# Side-chain edits at a nanobody interface with a Roseobacteraceae membrane protein

The target is an integral membrane protein from Roseobacteraceae, possibly a single domain of it.

Target sequence: MHRFFWLMLCLLMASGAHEAAAQNNNFAVYFKNECWRRIQTAIHVRDMSGNWVTKGWYILEPGEQAFVATTTNRIFYTYGESIAPINERINWAGTDRHYYIRGSSNTYGFRTRRMDMSNWGTWTERFTCN

Starting nanobody, numbered sequentially along the chain: EVQLLESGGGLVQPGGSLRLSCAASGFTISNATMYWVRQAPGKGPEWVSTISEQTDKTYYADSVKGRFTISRDNSKNTLYLQMNSLRAEDTAVYYCAKPPDRNDLDRPDYRGQGTLVTVSS

Modelled complex:
């Protein structure tokens, strides 16, 4: 009948928990590599101060998961690529939004993501390849 | 040079068990992220399981979680995949693999020749 979901309470995602302990009104975003290759990833996200920031690179081994951001905005943008020779490289990219990633001389094309969930909590963005 | 040699595949009935081995040489297995990939006939590669160099954390694909266990024996420099409760859809060639060093982004992942697992009644 009610949404006492254990997930929402828990965690607090370690790093940000104590400022919002009473309400925990945020989304904790994780990246998970479900590809069989090592990947490098970036996120463009509205931080808890209301600023849009680009964060990266997050390097993930096959199967690995990592916390990447806390936000109150359901919209964020992602970029990823497999770490592989160029003709074997897999990209998780978009065409309409371009942002610099730390250490890059050119922008990367980010794809739009929307957290389709009923309440605050944890969102896992999965990077899959066949 | 890095070499990986898989063994332990074979024919098994549904519900059965197999243990795959991956003998490694040219590097110390405890210092590397290692993973298993499988490829069913006519399909692309599918990630199965990973053991991380940094934390010894283990990760599993949803399709094998609770049935498969990845481990390594550092004294034998060998990676294992214990497969229990096998199903027909687990039929594939299984490869152990090691990603390239971080400074060598253009090199393909290392993998062995593979070992065939057939799950059939």
């Amino acid at each position: 009948m009610h949404r006492f979901f254990w997930l929402m309470l828990c965690l607090l995602m370690a790093s940000g928990a104590h400022e919002a302990a009473a309400q925990n009104n945020n989304f904790a975003v994780y990246f998970k590599n479900e590809c069989w290759r090592r990947i490098q990833t970036a996120i463009h996200v509205r931080d808890m101060s209301g600023n849009w920031v680009t964060k990266g690179w997050y390097i993930l081994e096959p199967g690995e998961q990592a916390f990447v951001a806390t936000t109150t905005n359901r919209i964020f943008y992602t970029y990823g690529e497999s770490i592989a020779p160029i003709n074997e490289r897999i990209n998780w990219a978009g065409t309409d939004r371009h942002y610099y990633i730390r250490g890059s001389s050119n922008t990367y094309g980010f794809r739009t993501r929307r957290m389709d969930m009923s309440n605050w909590g944890t969102w896992t963005e999965r990077f899959t390849c066949n | 040079e890095v070499q990986l040699l898989e063994s332990g595949g074979g024919l098994v009935q549904p519900g059965g068990s197999l243990r795959l081995s991956c003998a490694a040489s040219g590097f110390t297995i405890s210092n590397a992220t290692m993973y298993w990939v499988r490829q069913a006939p006519g399909k692309g590669p599918e990630w199965v399981s990973t053991i991380s160099e940094q934390t010894d954390k283990t990760y599993y694909a949803d399709s094998v979680k609770g049935r498969f266990t990845i481990s390594r024996d550092n004294s034998k420099n060998t990676l294992y995949l214990q497969m229990n409760s096998l199903r027909a859809e687990d039929t594939a060639v299984y490869y152990c693999a090691k990603p390239p060093d971080r400074n060598d982004l253009d090199r393909p992942d290392y993998r062995g020749q593979g070992t065939l697992v057939t799950v059939s009644s």

Every structure and every change in binding described here comes from computation rather than measurement.

## CDR3 and the target's loops

The first round makes Arg107Gly in the binder's CDR3, where the arginine only grazes target Pro85. Predicted affinity stands above that of the starting design, and the variant becomes the reference, the best design so far and the base for further edits. Gly107 lightly brushes target Ile83, Ala84 and Pro85, so less bulk or a freer backbone may help the loops fit together.

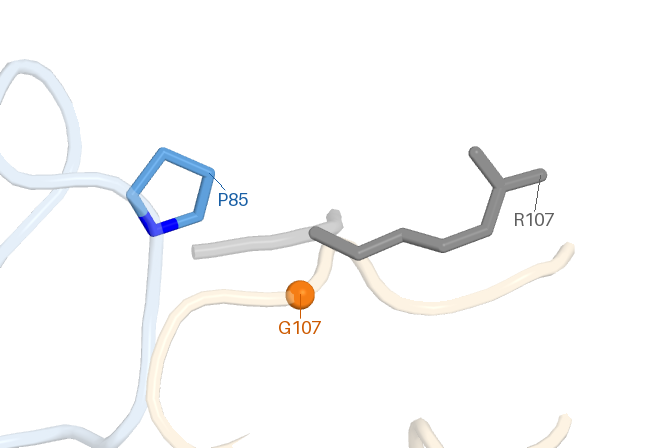
Arg107Gly beside target Pro85, with the old side chain in gray, the new in orange and target residues in blue. Throughout, dashed lines are the polar contacts of just the one model drawn; some don't hold up in repeat predictions, and the text doesn't count them.

Arg102Tyr replaces a CDR3 arginine that forms a salt bridge with target Glu61 while lying near the like-charged target Arg38. Modelled binding goes down, and the arginine stays. The tyrosine rests against target Arg38 and Ile59, which apparently does not repay the lost bridge.

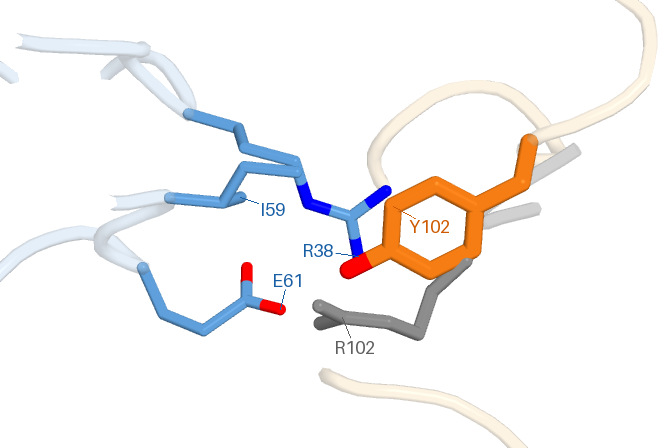
Arg102Tyr with target Arg38, Ile59 and Glu61.

Asp106Asn neutralizes the CDR3 partner in a salt bridge with target Arg89. The edit is predicted to be affinity-neutral and is not carried forward. Asparagine hydrogen-bonds to the same arginine, suggesting that a polar partner suffices.

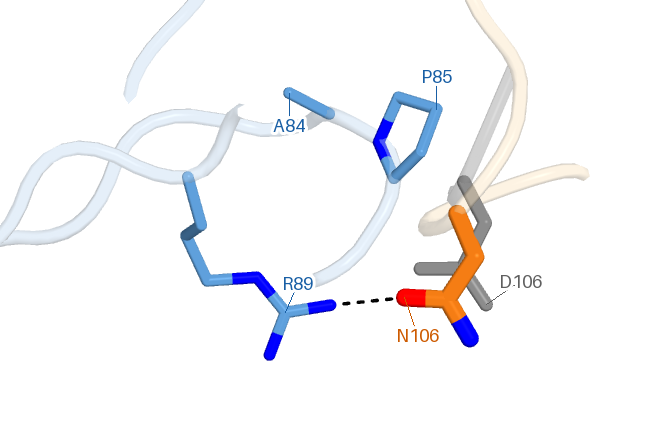
Asp106Asn with target Ala84, Pro85 and Arg89.

## Around target Trp36 and Ile83

Tyr35Ala truncates a CDR1 tyrosine that lies against target Trp36 and Pro62 and hydrogen-bonds to the Trp36 backbone. With this edit, binding is expected to be poorer, so the reference is unchanged. Alanine makes no lasting contact, probably because it is too short to reach either residue.

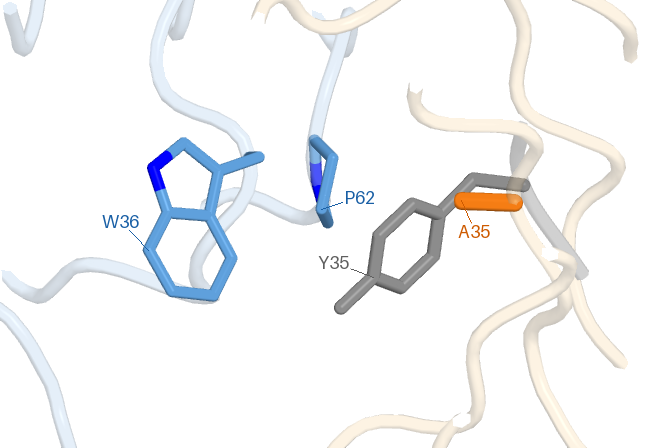
Tyr35Ala with target Trp36 and Pro62.

Leu105Arg alters a CDR3 leucine in marginal contact with target Ile83 and Ala84. According to the structural model, it increases binding, and it joins the reference. Arg105 leans on target Ile83 and hydrogen-bonds to target Gln40, although binder Thr50 loses its packing against target Pro62. A long aliphatic stem with a polar tip seems to suit this mixed surface.

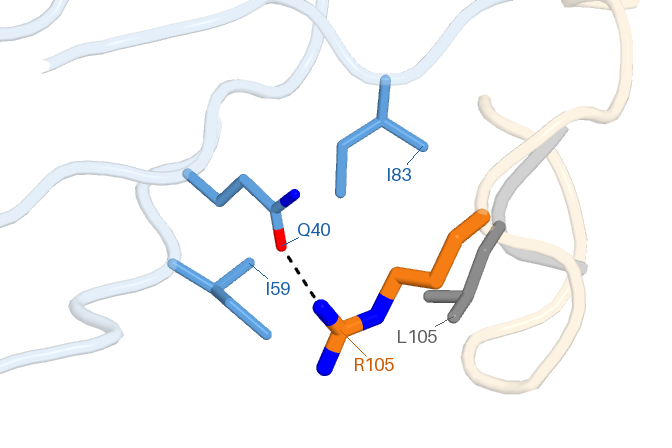
Leu105Arg with target Gln40, Ile59 and Ile83.

## The target segment from Glu61 to Glu64

Thr33Asn changes a CDR1 threonine that both touches and hydrogen-bonds to target Glu61. Against the reference, the variant is predicted to be the weaker binder and is set aside. Asparagine keeps both interactions, but packing is lost between binder Tyr35 and target Trp36 and between binder Pro108 and target Pro85, as is the salt bridge from binder Asp109 to target Arg37. The cost may therefore be indirect.

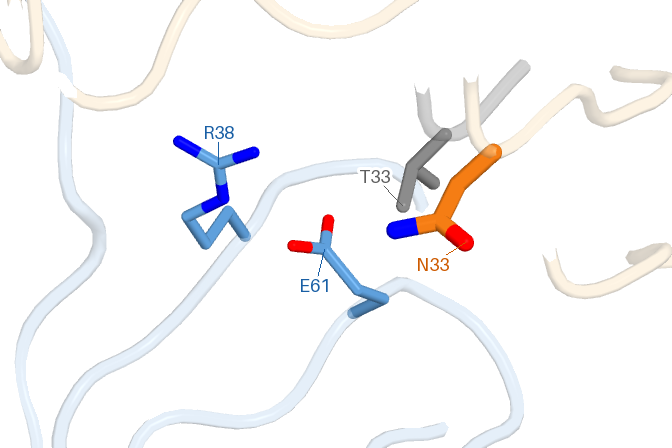
Thr33Asn with target Arg38 and Glu61.

Tyr59His shrinks a CDR2 ring that covers target Gly63 and Glu64. Computed affinity falls below that of the reference, which keeps its tyrosine. Histidine touches Gly63 and hydrogen-bonds to its backbone, binder Thr50 regains its packing, and binder Arg105 pairs with target Glu81. Losing contact with Glu64 may outweigh these gains.

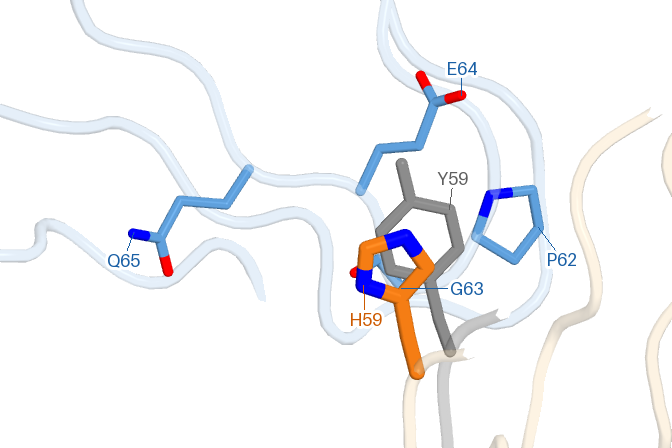
Tyr59His with target Pro62, Gly63, Glu64 and Gln65.

Thr33Arg puts a positive charge where the binder's threonine hydrogen-bonds to target Glu61. Predicted binding drops sharply, and the edit is discarded. Arginine touches Glu61 without a hydrogen bond or salt bridge. Binder Trp47 gains contact with target Glu34, but binder Tyr35 and Pro99 lose their packing against target Trp36 and Arg38 respectively, and the bridge to target Arg89 breaks. Both replacements suggest that anything larger than threonine unsettles the wider interface.

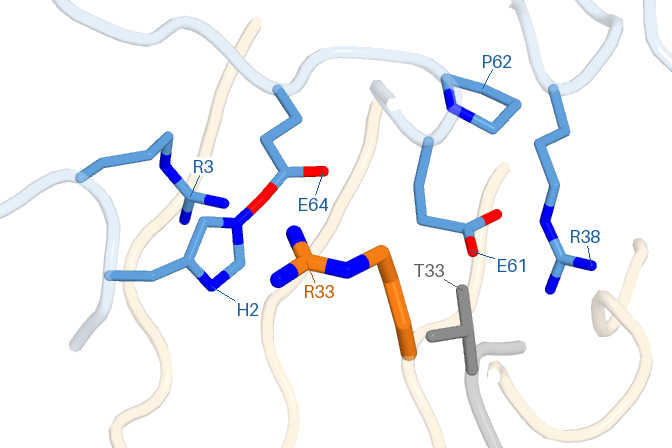
Thr33Arg with target residues including Arg38, Glu61, Pro62 and Glu64.

Tyr59Arg exchanges the binder's ring over target Gly63 and Glu64 for a flexible cation. It is modelled as affinity-reducing and is not kept. Like histidine, arginine bonds to the Gly63 backbone and gives up Glu64, so the tyrosine's broad coverage appears to matter. Binder Asp62 gains a bridge to target Arg126, while contacts with target Trp36, Gln40 and Pro85 are lost.

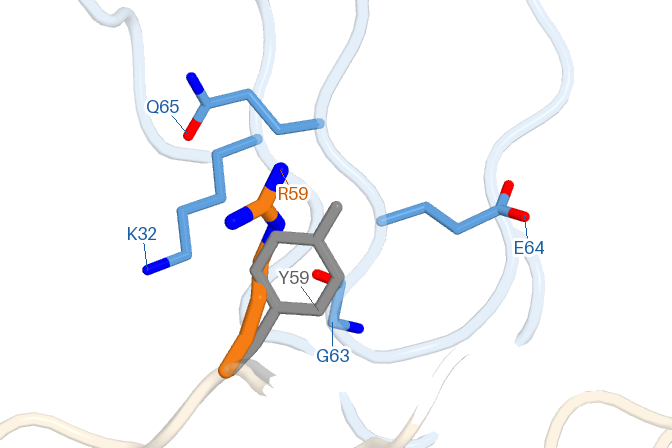
Tyr59Arg, with the old binder laid onto the new pose, beside target Lys32, Gly63, Glu64 and Gln65.

## Target Arg38 and its surroundings

Glu53Asp shortens a CDR2 side chain that scarcely reaches target Arg38. Binding is expected to be comparable, and the reference retains glutamate. Aspartate has no persistent target contact, implying that the original one contributes little.

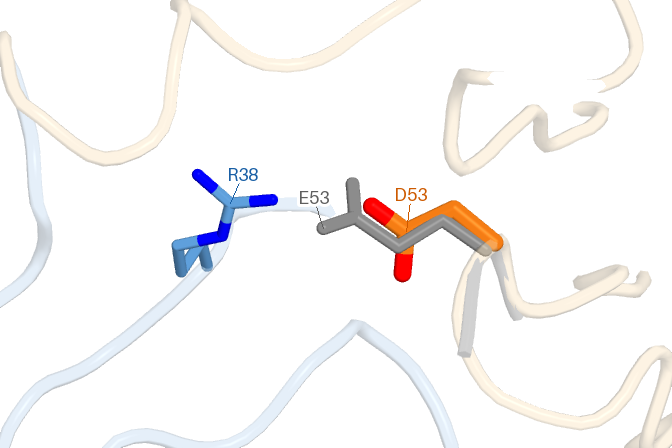
Glu53Asp with target Arg38.

Pro100Tyr replaces a CDR3 proline whose backbone hydrogen-bonds to target Arg38. In the model, it greatly decreases binding, so proline remains. The hydrogen bond survives, but binder Pro99 shifts from target Arg38 to Glu61, and binder Asp109 loses its bridge to target Arg37. Proline's rigidity may be what holds this loop in shape.

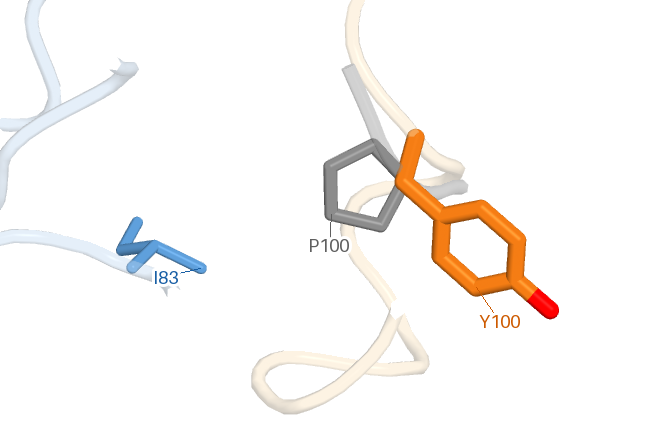
Pro100Tyr with target Ile83.

Arg105Tyr introduces a ring where the binder's arginine meets target Ile83 and hydrogen-bonds to target Gln40. The variant is predicted to be a far weaker binder than the reference and is dropped. Tyrosine still meets Ile83 but, like the original leucine, makes no bond to Gln40, which points to that bond's importance. Binder Pro108 also loses its packing against target Pro85.

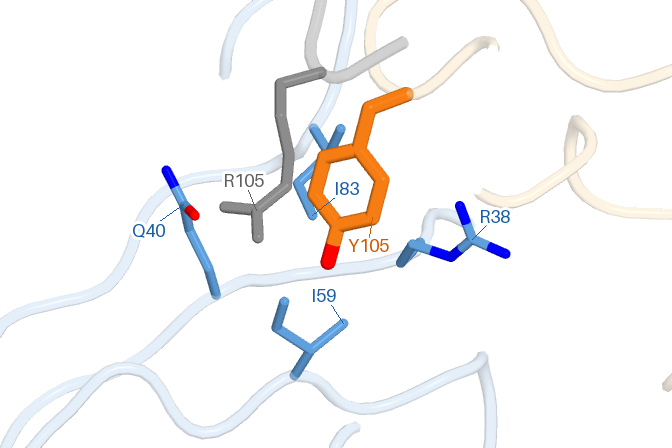
Arg105Tyr with target Arg38, Gln40, Ile59 and Ile83.

## The CDR2 and CDR3 surfaces

Ser52Lys lengthens a CDR2 residue that has no stable contact with the target. Predicted affinity rises above that of the reference, and the edit is carried forward. Lysine reaches target Glu61 and Glu64, forming a salt bridge with the latter, while binder Arg105 pairs with target Glu81. Its length and charge plausibly complement this acidic patch.

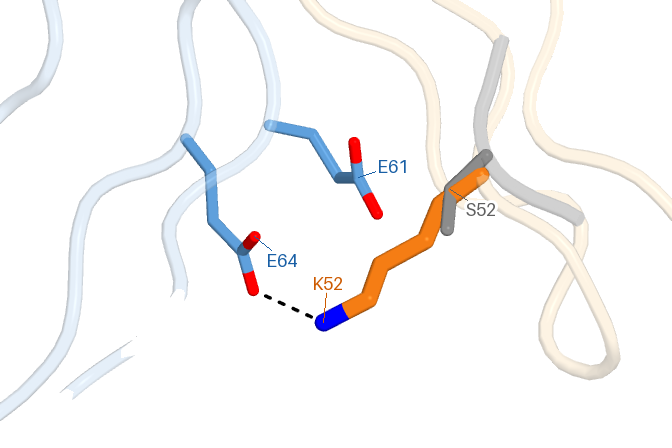
Ser52Lys with target Glu61 and Glu64.

The next round makes Pro100Tyr in the Lys52 reference, where the proline backbone still bonds to target Arg38. Computed binding goes down steeply, and proline again stays. The backbone bond persists, but target Glu61 loses its hydrogen bond with binder Thr33 and its contact with binder Lys52. Losses away from the edited site again fit a structural role for proline.

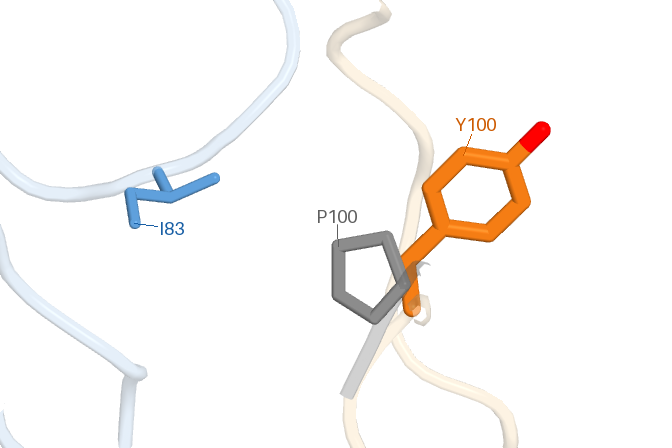
Pro100Tyr in this round, with target Ile83.

Pro108Tyr changes a CDR3 proline that sits against target Pro85. In the modelled complex, the edit is affinity-neutral and is not adopted. Tyrosine keeps that contact and adds target Glu88, a gain perhaps offset by the loss of the bridge between binder Arg105 and target Glu81.

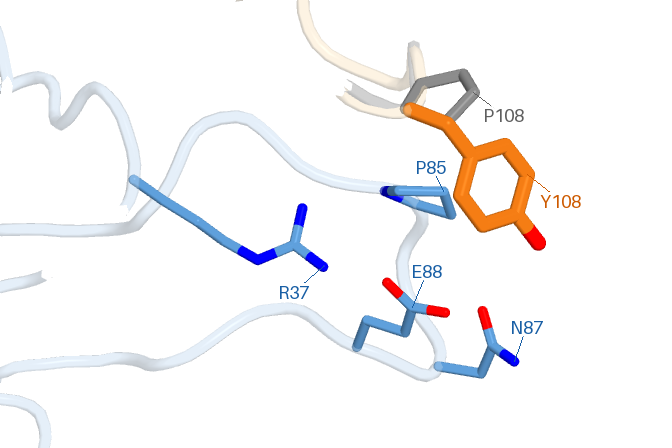
Pro108Tyr with target Arg37, Pro85, Asn87 and Glu88.

## The target loop from Trp36 to Arg38

Asp109Gln removes the charge from a CDR3 residue salt-bridged to target Arg37. With this edit, binding is expected to be better, and the variant becomes the reference. Glutamine lies against target Trp36 and hydrogen-bonds to its backbone. Binder Tyr35 gives up its own bond to that backbone and engages target Glu61, which loses its bond to binder Thr33. The rearranged network appears to be worth more than the bridge.

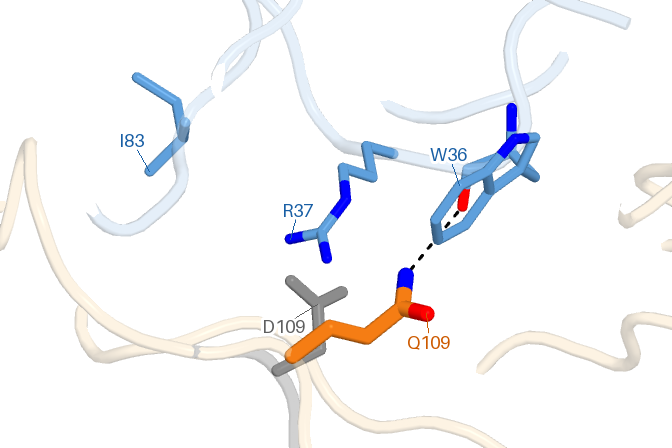
Asp109Gln with target Trp36, Arg37 and Ile83.

Pro99Leu replaces a CDR3 proline resting on target Arg38. The model indicates a large decrease in binding, and the edit is rejected. Leucine touches target Arg38 and Pro62, while binder Tyr35 leaves target Glu61 and Pro62 and returns to the Trp36 backbone. Removing the proline may undo the arrangement reached in the previous round.

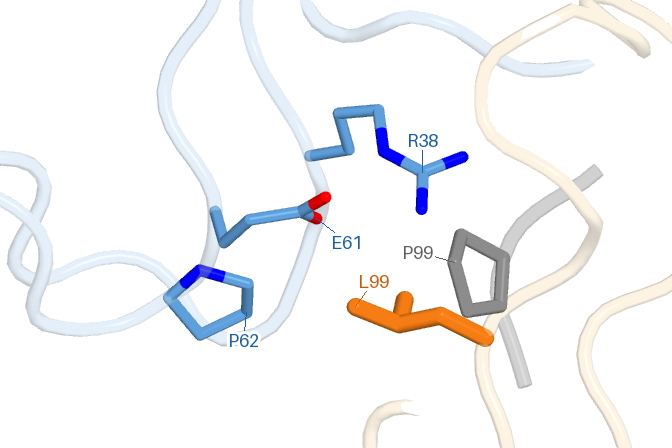
Pro99Leu with target Arg38, Glu61 and Pro62.

Pro99Glu places an acid at the same binder position, against target Arg38. Versus the reference, this variant is predicted to be the weaker binder, so proline is retained. Glutamate contacts target Arg37 and Arg38, bridging to the former and bonding to the latter's backbone. Yet binder Tyr35 again leaves target Glu61, as does binder Lys52. Both replacements also bring binder Asp62 near the like-charged target Glu34, suggesting that proline helps position the rest of the interface.

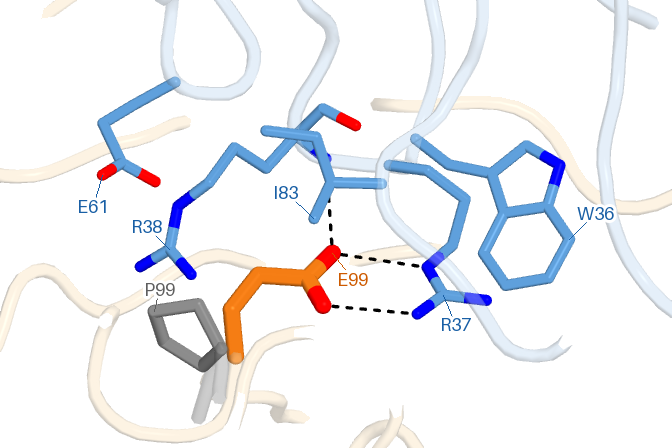
Pro99Glu with target Trp36, Arg37, Arg38, Glu61 and Ile83.

## The interface as a whole

The best design carries Ser52Lys/Leu105Arg/Arg107Gly/Asp109Gln. It is predicted to bind far better than the starting nanobody, and its interface is modelled with confidence.

Final sequence: EVQLLESGGGLVQPGGSLRLSCAASGFTISNATMYWVRQAPGKGPEWVSTIKEQTDKTYYADSVKGRFTISRDNSKNTLYLQMNSLRAEDTAVYYCAKPPDRNDRDGPQYRGQGTLVTVSS

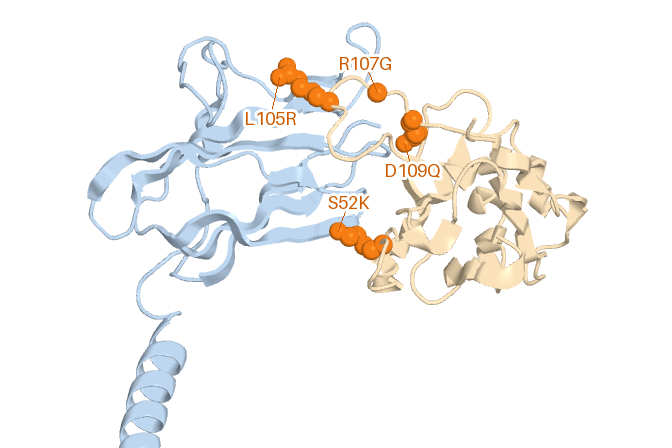
The final complex, with the target in pale blue, the binder in pale orange and side chains that differ from the start as orange spheres.

The predictions favor a binder that surrounds target Trp36 with Gln109 and the unedited framework residues Val37, Pro45 and Trp47. Along target Glu61 to Glu64, they favor tyrosines at binder positions 35 and 59, a small threonine at 33 and a long cationic lysine at 52. In CDR3, they favor prolines at 99 and 100 beside target Arg38, a polar partner for target Arg89 at 106, and glycine at 107. Arginine is preferred at 105, although its earlier contacts are not among those of the final model, leaving the reason uncertain. Binder positions 53 and 108 each tolerate the replacement tried.

The edits to avoid, on these predictions, are enlarging binder Thr33, replacing Pro99 or Pro100, giving up Tyr35 or Tyr59, and exchanging Arg102 or Arg105 for tyrosine. A complementary charge is not sufficient in itself: it is favored at position 52, which previously made no steady contact, and disfavored at 33, 59 and 99, where existing contacts are lost to accommodate it.